A lone tryptophan sits among the tyrosines, aliphatic side chains and glutamates of a mostly helical site on the target, a winged helix-turn-helix transcriptional regulator from Methanosarcinaceae.

Target sequence: MEKKKLIVASNDDDYLRYFVIDKNLNEKERKILSLLRRSSCRHILIQLLNNPDLNNKDLSLAVGLSPSTISWNLNKLVEAGVIERKKTGRISNFTIIDPTAVVELLICYKESFLDTLVDSFIETWEFKNSK

Starting nanobody: QVQLQESGGGLVQAGGSLRLSCVASGRTSSANAMVWFRQAPGKERKFVAAILLQRTGYAESVKGRFTISRDNAKNTVHLQMNSLKPEDTAVYYCHSYRYSSGEEYWGKGTQVTVSS

All structures and binding outcomes here are computational estimates, and none has been measured. Numbering runs sequentially along each chain, with no antibody scheme. Every edit is made to the binder, on the best design so far, called the template.

We begin with V35->F in CDR1, where the valine only grazes target L16. The variant's predicted affinity is maintained, and the template stays. The new ring rests against target R17, apparently to little benefit.

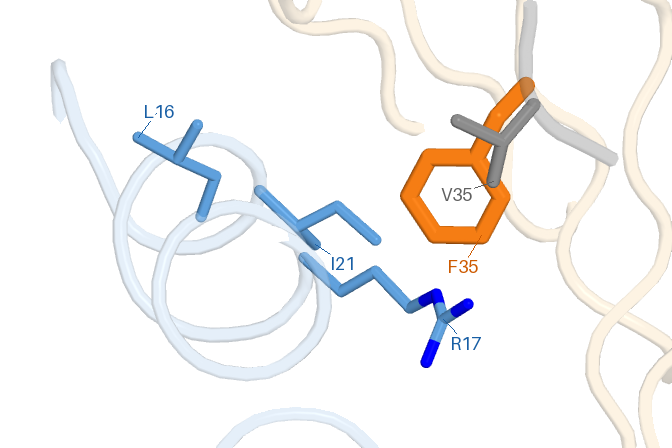
V35->F beside target L16, R17 and I21, with the old side chain gray, the new one orange and target residues blue. Dashes in these pictures mark polar contacts in a single prediction; the text goes by what most predictions agree on, which may be fewer bonds.

In L53->F + Y99->R + E104->H, the CDR2 leucine starts against target T100, V103, E104 and W125. In CDR3, the tyrosine touches target L16 and I107, and the glutamate lies near target D12. Following these edits, the modelled complex shows unchanged binding, so none is kept. The pose shifts, and binder R99 pairs with target E111 while binder E60 loses its salt bridge to target K23. Gains and losses may cancel.

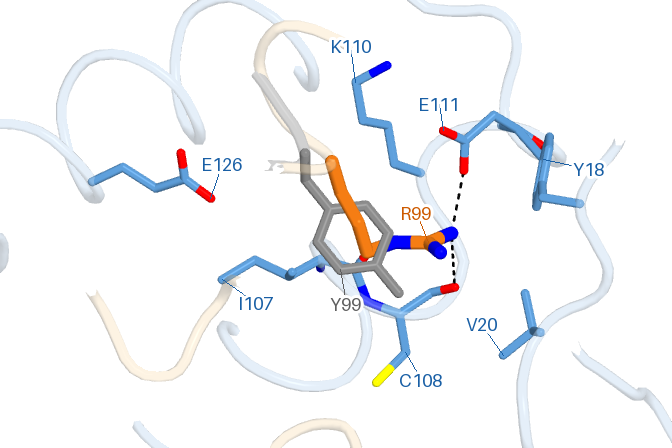
Y99->R near target I107, K110, E111 and E126.

S29->P + Y97->T + Y99->R replaces that tyrosine again, along with a CDR1 serine hydrogen-bonded to the backbone of target E126 and a CDR3 tyrosine resting on target D13. The combination is expected to improve binding and becomes the template. In a shifted pose, R99 lies along target Y15, I107, K110 and I122, bonds to the I107 backbone and pairs with D12. Binder P29 and T97 make little contact. The arginine looks useful, but no edit can be credited alone.

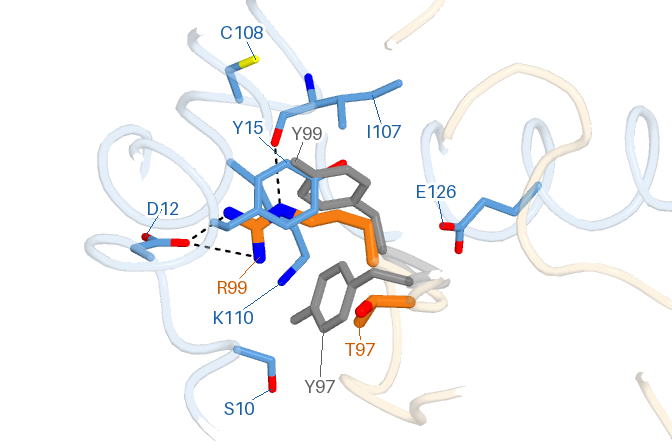
Y99->R and Y97->T among target D12, Y15, I107 and E126.

R99->I exchanges that arginine, with its salt bridge and long contact surface, for a branched hydrocarbon. Put simply, the binder is predicted to stick just as before, and R99 stays. Isoleucine still touches target I107, K110 and I122 and keeps the main-chain bond to target E126, suggesting that positive charge is dispensable here.

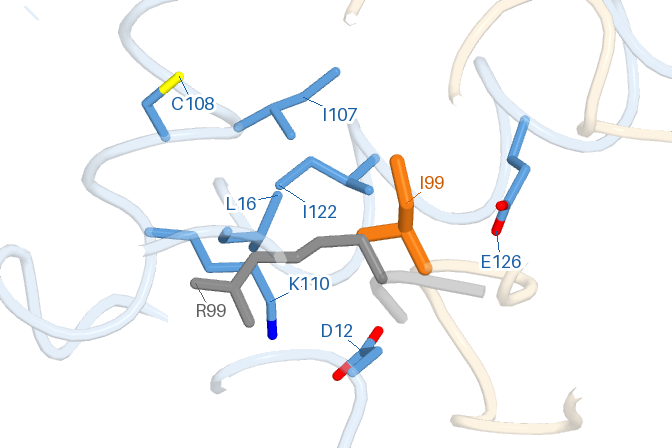
R99->I beside target I107, K110, I122 and E126.

V35->F returns on the current template, where the valine now touches target Y18. This time the edit greatly improves predicted affinity and is carried forward. The ring meets both Y18 and F19 of the target, and the pose shifts, bonding binder S30 to target N129 while the salt bridge to target D12 disappears. Aromatic packing probably pays now because the intervening edits have given this position different neighbors.

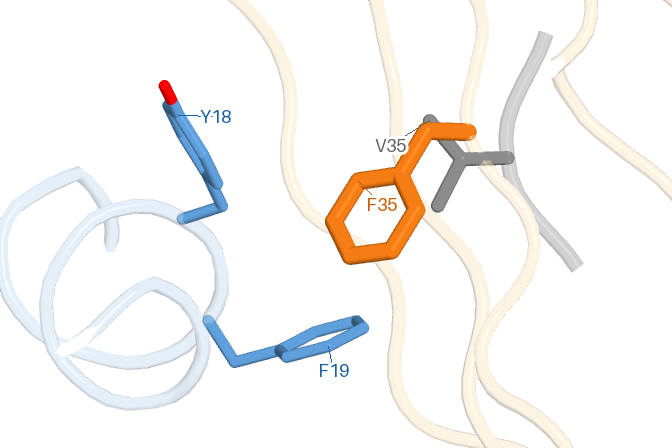
V35->F with target Y18 and F19.

S30->H alters the CDR1 serine that hydrogen-bonds to the backbone of target N129. The variant's computed affinity decreases, so serine remains. Histidine leans on target W125 and N129, but the hydrogen bonds vanish and the pose moves. The added bulk seems a poor trade for a close polar fit.

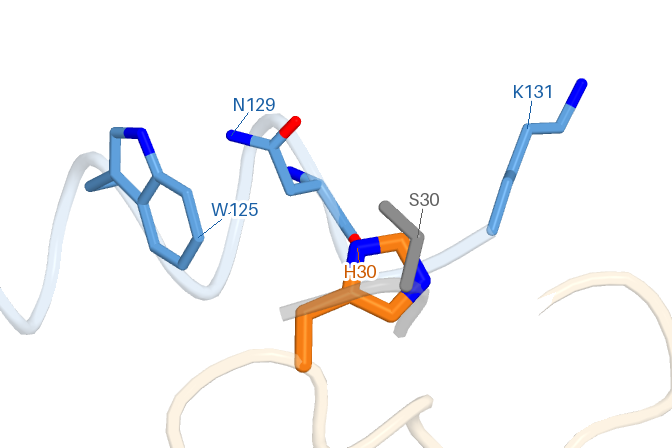
S30->H near target W125, N129 and K131.

P29->S + L53->I + Q54->E changes a proline touching target S130, the leucine on target T100, V103, E104 and W125, and a glutamine contacting target T100 and E104. Following these edits, the modelled complex shows improved binding, and all three join the template. The restored serine bonds to the backbone of target E126 and N129, and binder T28 regains a backbone bond to target K131. The CDR2 contacts change little beyond losing target W125, so CDR1 is a plausible, though unisolated, source of the gain.

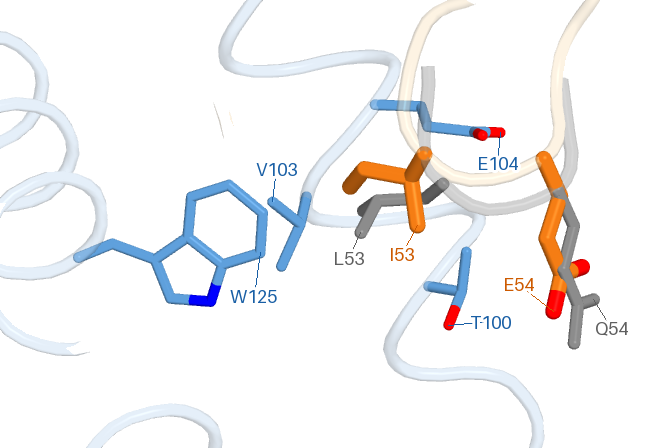
L53->I and Q54->E beside target T100, V103, E104 and W125.

I51->W + R98->Y + G102->R involves a CDR2 isoleucine brushing target F19, a CDR3 arginine against target E126, and a CDR3 glycine with no stable partner. It is expected to weaken binding sharply and is dropped. No reliable bound arrangement emerges, so contacts cannot explain the loss.

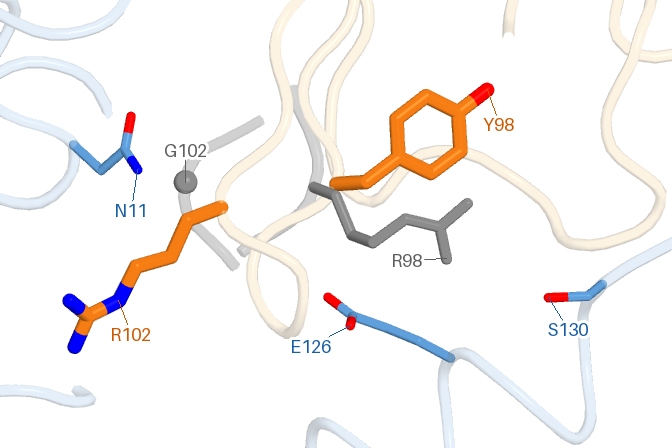
G102->R and R98->Y, overlaid on the template's pose, near target N11, E126 and S130.

L52->F + I53->V + E54->L rewrites a CDR2 stretch that covers target F19, T100, V103, E104 and I107. The binder is predicted to stick far less tightly, and the template stands. The variant cannot be placed with confidence. Crowding by the larger F52 is one possibility among several.

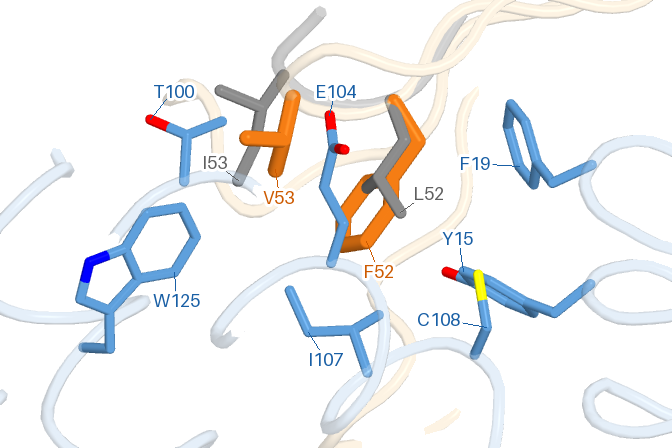
I53->V and L52->F, overlaid on the template's pose, near target F19, T100, E104 and I107.

G57->F adds a ring where a CDR2 glycine skims target Y18 and F19. This edit greatly weakens predicted affinity and is set aside. The phenylalanine reaches target I21, but the pose shifts and binder A33 loses target Y15 and F19. The ring probably pushes the binder off this aromatic patch.

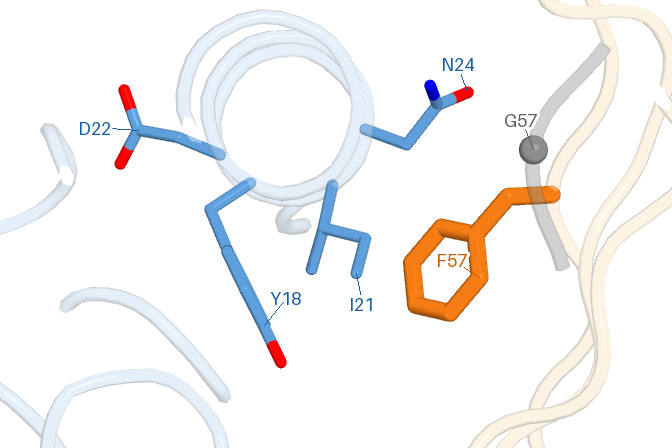
G57->F near target Y18, I21, D22 and N24.

I51->W + I53->K + R99->F replaces the isoleucine bordering target F19, the isoleucine on target T100, V103 and E104, and the arginine bonded to the backbone of target I107 and C108. The variant's predicted affinity decreases steeply, and it is discarded. With no dependable pose, the cause remains open.

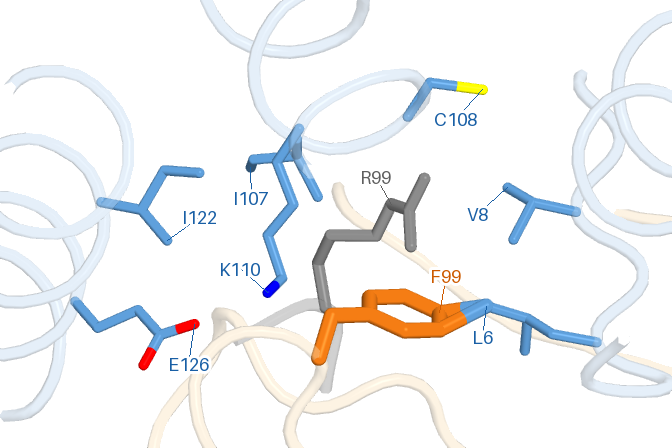
R99->F among target I107, C108, K110 and I122.

F35->Y adds a hydroxyl to the ring lying against target Y18 and F19. Following this edit, the modelled complex shows severely impaired binding, so F35 stays. Tyrosine hardly reaches target Y18 and loses F19. The hydroxyl probably lacks room or a hydrogen-bond partner in this spot.

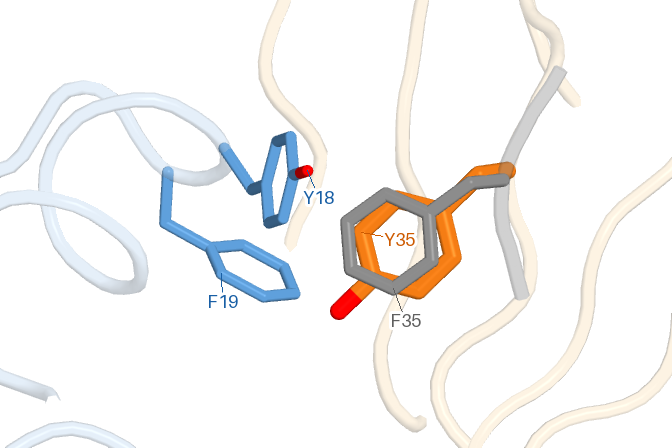
F35->Y with target Y18 and F19.

In R55->K + T56->Q + R98->H, the CDR2 arginine starts with a salt bridge to target E29 and a bond to the backbone of target F19. The threonine grazes target F19 and K23, and binder R98 touches target E126. The set is expected to weaken binding greatly and is not kept. Its pose is uncertain. Lysine may be unable to reproduce arginine's spread of hydrogen bonds, but the other edits could equally be responsible.

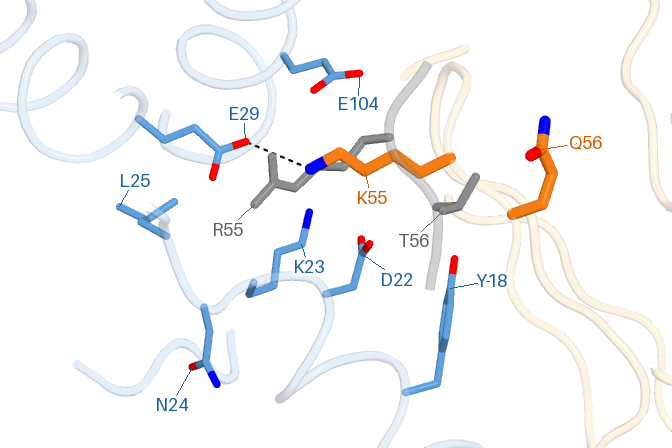
R55->K and T56->Q near target K23, E29 and E104.

T97->M removes a CDR3 hydroxyl from a residue that now hydrogen-bonds to target Y15. Put simply, the binder is predicted to stick less tightly, and threonine is retained. Methionine finds no lasting contact, so the missing bond is the likely cost.

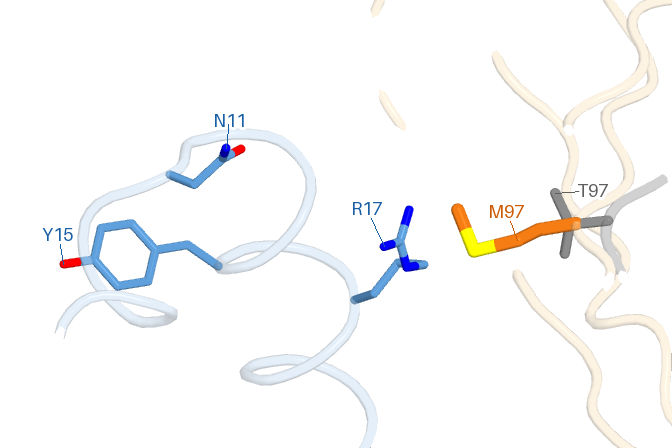
T97->M near target N11, Y15 and R17.

T28->Y + S100->K + E104->M changes a threonine whose backbone pairs with target K131, a CDR3 serine touching target E123 and bonded to target E126, and a glutamate with no steady partner. These edits markedly weaken computed affinity and are left behind. No trustworthy pose shows why, although lysine's charge evidently does not rescue the set despite the nearby target glutamates.

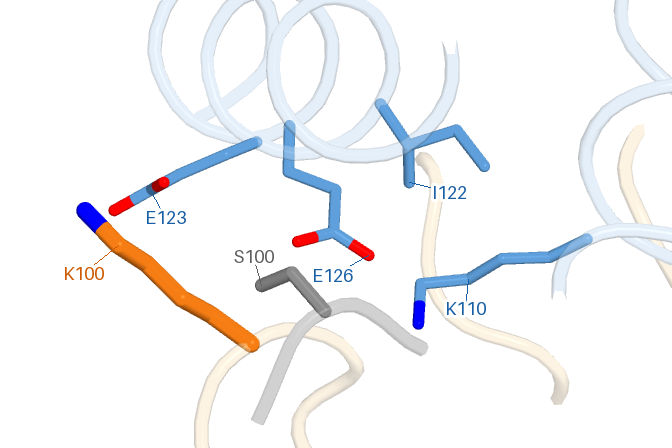
S100->K, overlaid on the template's pose, near target K110, E123 and E126.

S30->G + F35->L + E104->Y replaces the serine bonded to target N129, the ring on target Y18 and F19, and the same unengaged glutamate. The variant's predicted affinity decreases greatly, leaving the template in place. Lost aromatic packing is a reasonable guess, but there is no reliable structure to check it against.

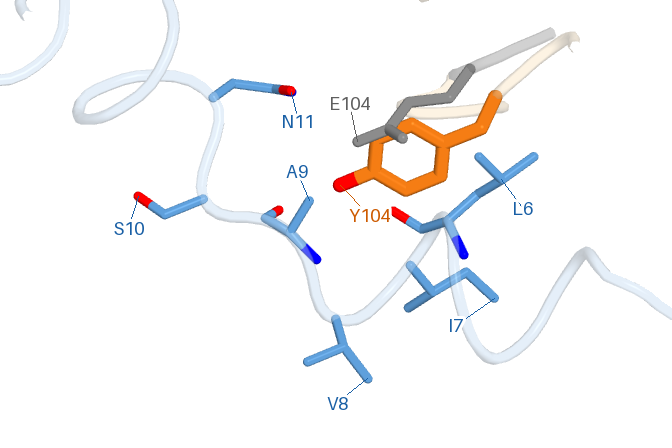
Binder E104->Y, overlaid on the template's pose, near target L6 through N11.

The best design carries V35->F + L53->I + Q54->E + Y97->T + Y99->R, with position 29 back to serine. It has a confidently modelled interface and is predicted to bind far better than the starting nanobody.

Final sequence: QVQLQESGGGLVQAGGSLRLSCVASGRTSSANAMFWFRQAPGKERKFVAAILIERTGYAESVKGRFTISRDNAKNTVHLQMNSLKPEDTAVYYCHSTRRSSGEEYWGKGTQVTVSS

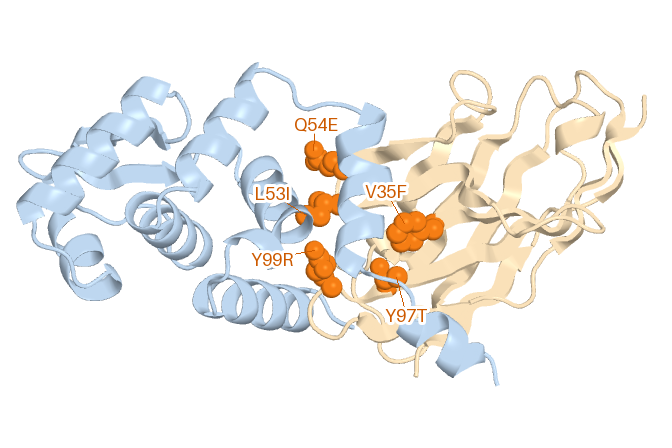
The final complex, with the target pale blue, the binder pale orange and side chains that differ from the start as orange spheres.

Against this target, the predictions favor a phenylalanine at binder position 35 to meet target Y18 and F19, provided the pose brings them together, and a threonine at 97 to bond with target Y15. They favor small polar residues at binder positions 29 and 30, along target E126 to S130. Binder position 99 accepts either arginine or isoleucine against target I107, K110 and I122.

The favored design also keeps aliphatic residues at 52 and 53 on the helix around target E104, an arginine at 55 for target E29, and a serine at 100 for target E126, though these positions are only ever edited in groups. The clearest things to avoid are a hydroxyl on the ring at 35, bulky rings at 30 or 57, and a side chain at 97 that gives up the hydrogen bond.